Substitutions in a minibinder against a bacterial S23 ribosomal protein

The target is a bacterial S23 ribosomal protein.

Target sequence: MTEVNLGINSFRDLKVWQNGLIIAHEIYLLTKKLPREEVFGLSSQMRRAAVSVPSNIAEGRSRGSRKDFSQFLHIAIGSLSELETQLLLLEMIYPEIKVGDIMKMINEEQKMLAGLLRSMKNPVSPKTQIPASP

Starting binder sequence: MTLEEIIKFFLDKQFKVAISSKGDKEKKEKYKKADGDIDKKYNIIMDLFDDEDYNSEAEKIFRKRVIDQFKFLKSILKKMKK

Predicted complex (target, then binder):
Amino acid sequence: MTEVNLGINSFRDLKVWQNGLIIAHEIYLLTKKLPREEVFGLSSQMRRAAVSVPSNIAEGRSRGSRKDFSQFLHIAIGSLSELETQLLLLEMIYPEIKVGDIMKMINEEQKMLAGLLRSMKNPVSPKTQIPASP
Amino acid sequence: MTLEEIIKFFLDKQFKVAISSKGDKEKKEKYKKADGDIDKKYNIIMDLFDDEDYNSEAEKIFRKRVIDQFKFLKSILKKMKK
Repeated sequence: MTEVNLGINSFRDLKVWQNGLIIAHEIYLLTKKLPREEVFGLSSQMRRAAVSVPSNIAEGRSRGSRKDFSQFLHIAIGSLSELETQLLLLEMIYPEIKVGDIMKMINEEQKMLAGLLRSMKNPVSPKTQIPASP
Repeated sequence: MTLEEIIKFFLDKQFKVAISSKGDKEKKEKYKKADGDIDKKYNIIMDLFDDEDYNSEAEKIFRKRVIDQFKFLKSILKKMKK
């Protein structure tokens, strides 16, 4: 049975939103390893950036215009780059904390968001259109 | 990577996001000429944010995040230079 999607909850079907939640969860687990002096420093900063990713994807999708969605996806990409930066800093200060797995997850999410943005700019691409027949 | 290189990485990534909605060749060239100077790069990004056309709710959220993160990174850089 096919339901008409009203856009209110459609962001929950987006892989990028689902992965954003997973990244946020992993960031919370990772930041628990930081010492207490980082509670209001790097831990707080990373958790805020991580939550921002799925939040902005959901916000953009819920607005219902392609322009608004695109703008919020760019913000989500910015938050992932912020996280990327914070992980590089964390690795510099706390080299005993392994960041490789979460960094891979972030990079994959960045690729998925970039792809989604490209599909929204050119919804009909010559590359995806195969001539039907002579 | 040094901390200054990390800050440069951050600014370059955020500039790419900020300019994507503008398509401004002049600002892209100005940013390239600021290579090696993270404060100048940051100021160019702030100039983009001060554009009257950079005022959507999404753009205000992005602006705040860039400002907050740069201040945080700069505060760490200042402490490490001691």

All structures and binding outcomes described here are predictions from modeling, not measurements.

The first variant combines F9R and A58V, and its computed binding falls sharply relative to the starting design. In binder helix 1, F9 packs against target E84 and L88, whereas arginine forms a salt bridge with E84 and gives up the packing. In helix 4, V58 meets the same target residues as alanine: Q71, F72 and I75. Hydrogen bonds from binder Q14 to the target G78 backbone and from binder S56 to target Q71 also disappear. The two effects cannot be separated, and the starting design remains the parent.

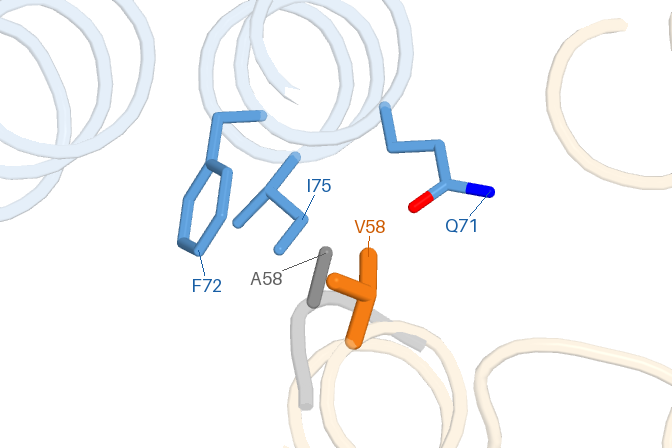
A58V beside target Q71, F72 and I75, with the old side chain in gray, the new one in orange and target residues in blue. Throughout, dashed lines are the polar contacts of just the one model drawn; the text goes by what most predictions agree on, which may be fewer bonds.

S56L with D68E underperforms the parent in silico. Binder S56, a loop residue, hydrogen bonds to target Q71, which leucine only grazes. In helix 4, glutamate preserves the salt bridge that D68 makes with target R48. The lost hydrogen bond is the likelier cause, although the pairing leaves this open. Neither substitution is kept.

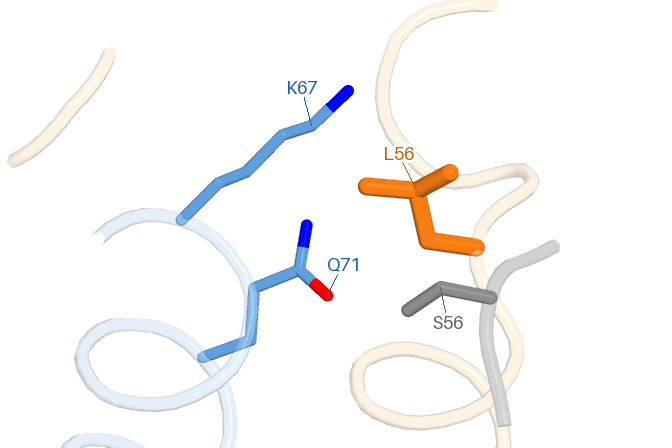
S56L with target K67 and Q71.

L3M is predicted to improve binding. Near the start of binder helix 1, leucine makes only glancing contact with target L89 and M92, while methionine packs against L89. Its longer, flexible side chain probably reaches this hydrophobic surface more easily. This variant becomes the parent.

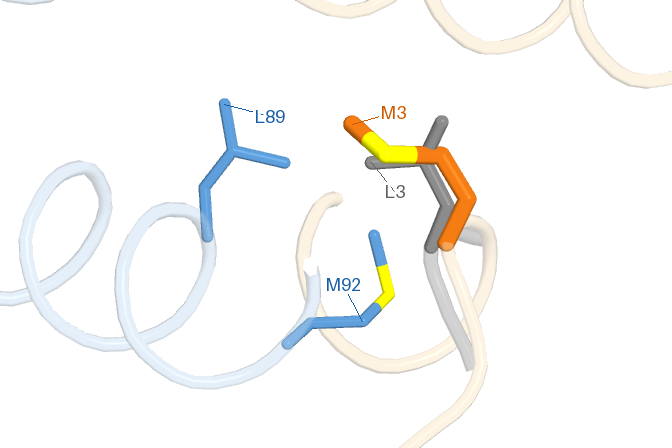
L3M with target L89 and M92.

K81N leaves computed binding essentially unchanged. Neither lysine nor asparagine holds a steady contact with the target from this position at the end of binder helix 4, so removing the charge appears to matter little. The parent retains K81.

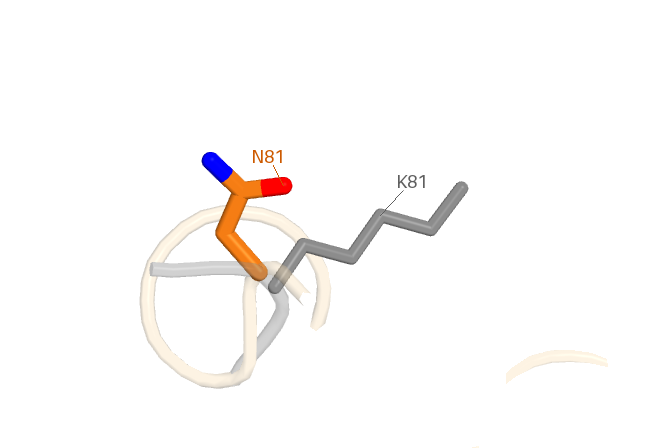
K81N, with no target residue close enough to be drawn.

The F9Y variant is expected to be a much weaker binder. In the parent, F9 lies against target E84, T85 and L88. Tyrosine keeps the packing on E84 and L88 and adds a hydrogen bond to E84, but loses T85. As with arginine, a new polar bond to E84 accompanies reduced packing, suggesting that this site favors a wholly nonpolar side chain. F9 stays.

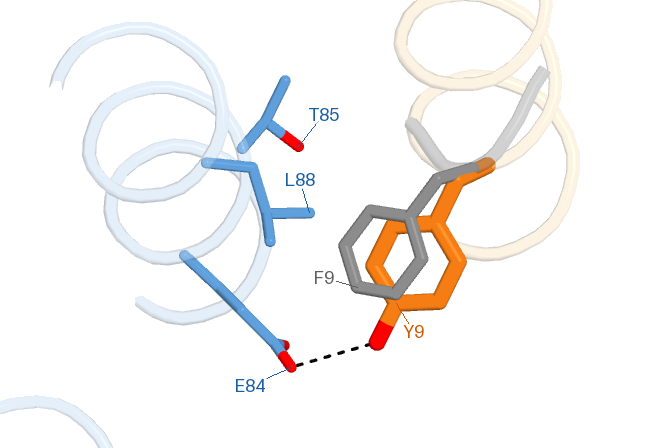
F9Y with target E84, T85 and L88.

V17F is predicted to impair binding severely. Valine in binder helix 1 packs on target H74, whereas phenylalanine rests on target I77 instead. Nearby, binder K13 stops packing on target S81, and binder Q14 and S20 lose their hydrogen bonds to the target G78 backbone and H74, respectively. The ring is probably too large to fit without displacing this stretch of helix, and it is discarded.

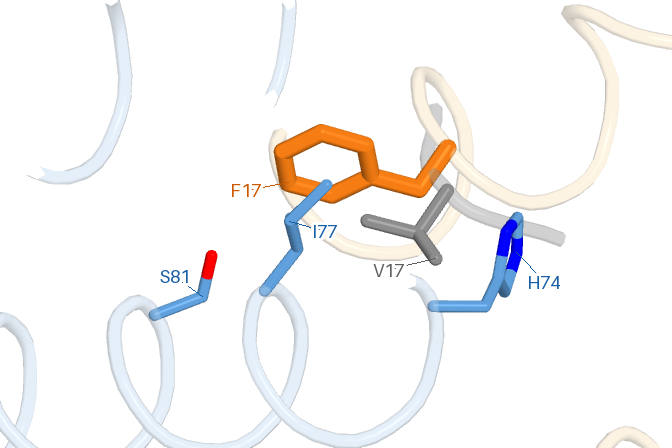
V17F with target H74, I77 and S81.

With V17T and I76V together, computed binding goes up. Threonine is close to valine in size and shape and still packs on target H74, with a hydroxyl that may suit the polar histidine. In binder helix 4, the smaller V76 retains isoleucine's contact with target L89. The unchanged contacts do not explain the gain, and neither substitution can be credited alone. Both pass into the new parent.

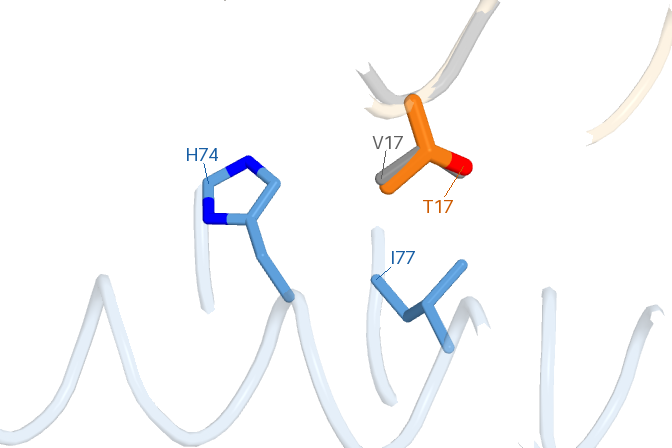
V17T with target H74 and I77.

F62I underperforms by a wide margin in silico. From binder helix 4, phenylalanine packs on target G78, where the absence of a side chain leaves room for a flat ring. Isoleucine contacts target H74 and I75 instead. Binder Q14 also loses its hydrogen bond and packing with G78, and binder T17 no longer packs on H74. The ring may therefore help seat helix 1 as well as covering the target. The parent keeps F62.

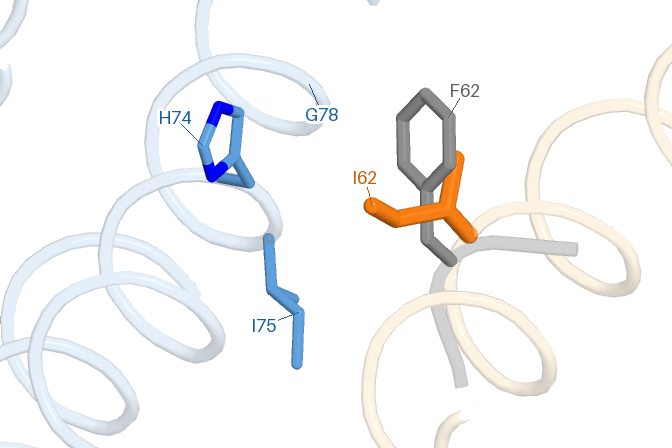
F62I with target H74, I75 and G78.

A58G lowers computed binding. The binder's alanine methyl packs among target Q71, F72 and I75, while glycine barely reaches Q71 and I75 and loses F72. Removing the methyl probably leaves a small cavity, and glycine may also loosen the beginning of helix 4. The substitution is not retained.

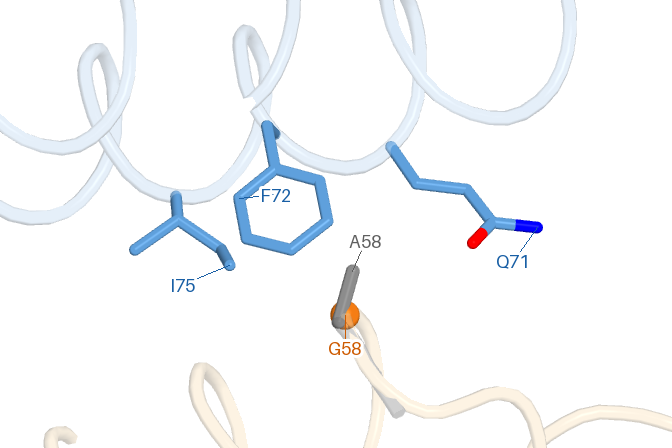
A58G with target Q71, F72 and I75.

Pairing K13S with A58G is expected to give a far weaker binder than the parent. Glycine again sheds most of the packing at position 58. In binder helix 1, K13 packs on target S81 and forms a salt bridge with target E84, but the short, neutral serine only brushes S81. The drop exceeds that for A58G alone, which suggests that the lysine's reach and charge contribute. Both substitutions are dropped.

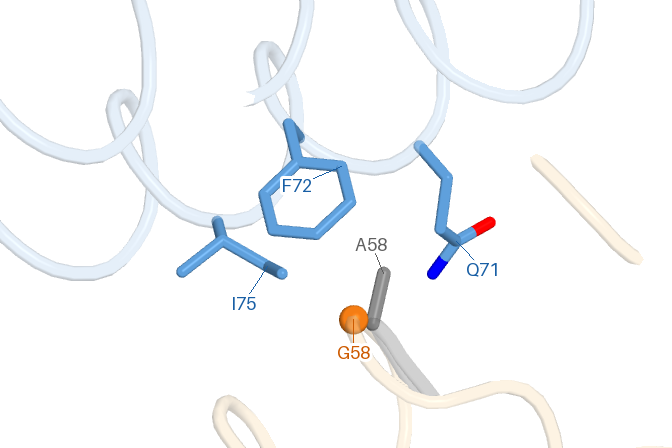
A58G, from the variant that also carries K13S, with target Q71, F72 and I75.

Q69M with M80L, both in binder helix 4, is predicted to impair binding. Q69 packs on target E82 and Q86 and hydrogen bonds to Q86. Methionine keeps that packing and adds target T85, but lacks the amide that makes the bond. At position 80, the shorter leucine scarcely touches target M92, on which methionine packs. Either loss could account for the result, and the parent is unchanged.

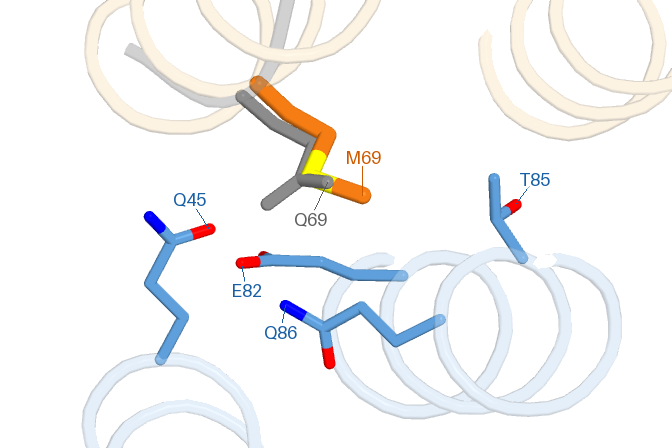
Q69M with target Q45, E82, T85 and Q86.

A58M drives computed binding down steeply. Methionine still packs on target Q71, F72 and I75, but binder S56 loses its hydrogen bond to Q71, and binder E57 loses its salt bridge with target R63. The S56 bond also disappears in the variant containing A58V. Together with A58G, these results suggest a space that fits a methyl group, with larger side chains pushing the adjoining loop away. A58 stays.

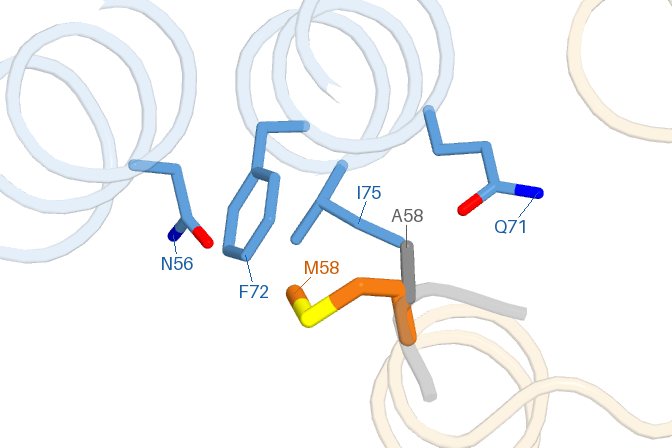
A58M with target N56, Q71, F72 and I75.

S56A underperforms the parent in silico. Without the hydroxyl, this binder loop position loses its hydrogen bond to target Q71 and has no steady target contact. Because little else about the side chain changes, this variant supports a contribution from the bond itself, consistent with the earlier S56L pairing. Serine is retained.

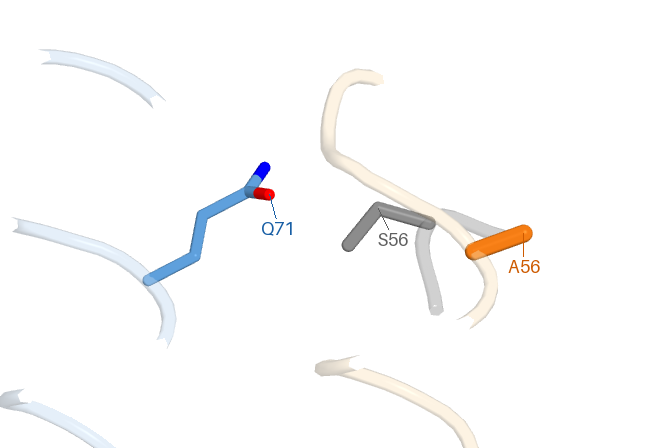
S56A with target Q71.

The variant carrying S56G and Q69M is expected to be a weaker binder. Glycine, like alanine, leaves the binder loop without its bond to target Q71. M69 packs on target T85 and Q86, but here gives up the contact with target E82 as well as the hydrogen bond to Q86. Since removing the S56 hydroxyl is already unfavorable, the separate effect of Q69M remains uncertain. Neither is carried forward.

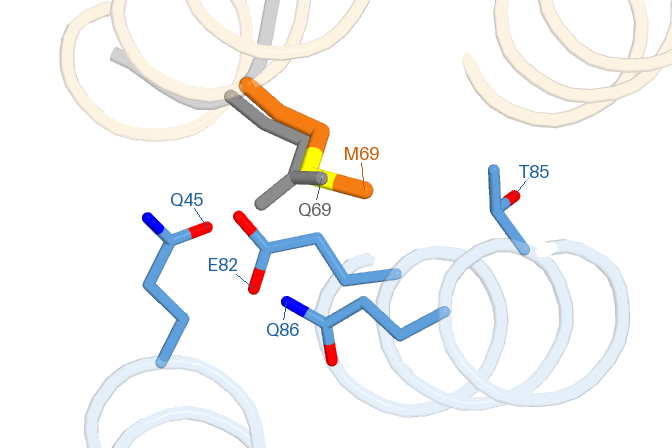
Q69M, from the variant that also carries S56G, with target Q45, E82, T85 and Q86.

S21M outperforms the parent in silico. Serine at this position in binder helix 1 has no steady target contact, whereas methionine extends far enough to pack on target H74. It joins binder T17 and S20 around the histidine and probably buries more of the ring. This variant becomes the parent.

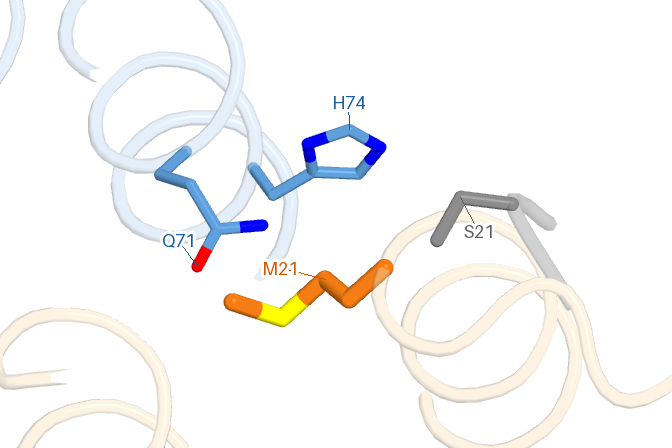
S21M with target Q71 and H74, with the old binder laid onto the new pose.

S20E with D68Q makes no appreciable difference to computed binding. Glutamate preserves the hydrogen bond from binder position 20 to target H74 and adds packing there. Binder D68 has no steady target contact in this parent, and glutamine only skims target R48. Elsewhere, binder M21 gains a backbone hydrogen bond with target Q71, while binder Q14 and F62 stop packing on target G78. The gains and losses may offset each other, and the parent stands.

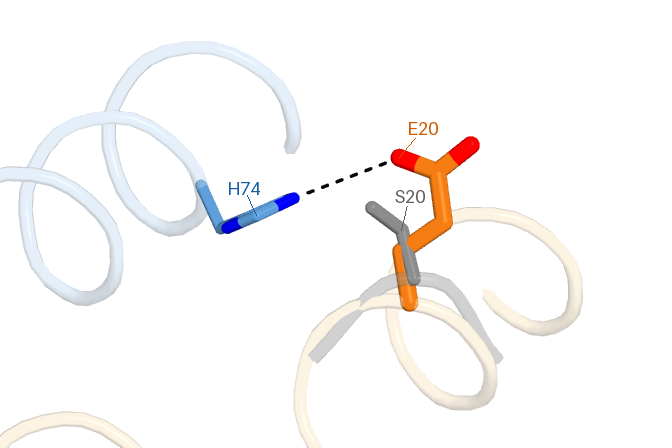
S20E with target H74.

F10M with R65Q performs about as well as the parent in silico. Binder F10 packs on target E82 and T85, and methionine keeps only T85. In helix 4, R65 hydrogen bonds to target S79 and forms a salt bridge with E82, but also lies near the like charge of target R48. Glutamine makes only faint contact with target S52, I75 and S79. Binder I6 gains packing on target L89, while binder Q69 loses its contacts with target Q86. Relief of the charge repulsion may compensate for the lost bonds, though neither substitution is tested alone. The pair is not adopted.

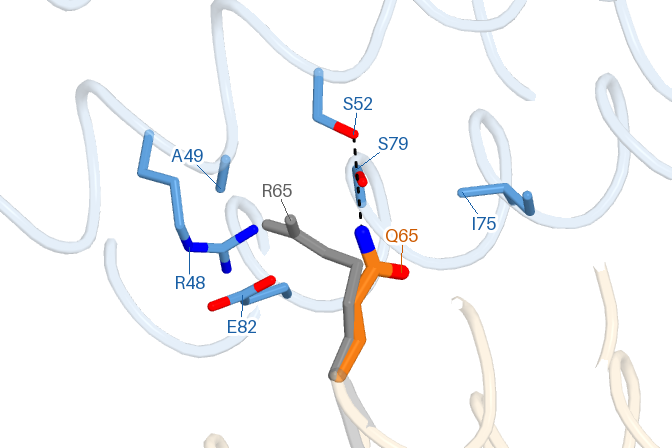
R65Q with target R48, A49, S52, I75, S79 and E82.

The best design overall carries L3M, V17T, S21M and I76V. It far outperforms the starting design in silico, and its interface is modeled with confidence.

Final binder sequence: MTMEEIIKFFLDKQFKTAISMKGDKEKKEKYKKADGDIDKKYNIIMDLFDDEDYNSEAEKIFRKRVIDQFKFLKSVLKKMKK

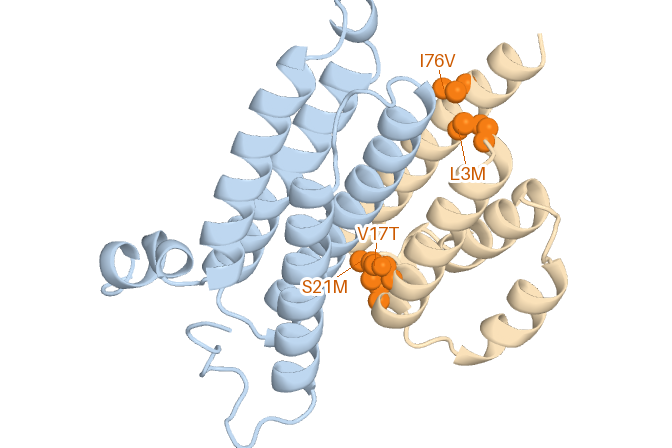
The final complex, with the target in pale blue, the binder in pale orange and side chains that differ from the start as orange spheres.

For this target, the predictions favor a binder whose helices 1 and 4 lay nonpolar side chains along the target's helical surface. Binder M1, M3, I6, F9, V76 and M80 cover the hydrophobic patch of target L88, L89 and M92, while binder F10 and L73 pack on target T85 and binder F72 reaches target L42, Q45 and L89. Flexible methionines are favored at binder positions 3 and 21, where they add packing on target L89 and H74. Phenylalanine is preferred at binder positions 9 and 62, a small branched residue at 17, and alanine at 58, against target Q71, F72 and I75.

Among polar contacts, the predictions most clearly favor keeping binder S56 bonded to target Q71 and binder K13 paired with target E84. The bond from binder Q14 to the target G78 backbone and the salt bridge from binder E57 to target R63 also appear worth preserving, since they vanish in strongly disfavored variants. Binder positions 10, 20, 65, 68 and 81 seem more tolerant, although all but 81 are changed only in pairs. The changes to avoid are added bulk at binder positions 17 and 58, glycine at 58, polar groups at 9, isoleucine in place of the ring at 62, and loss of the hydroxyl at 56.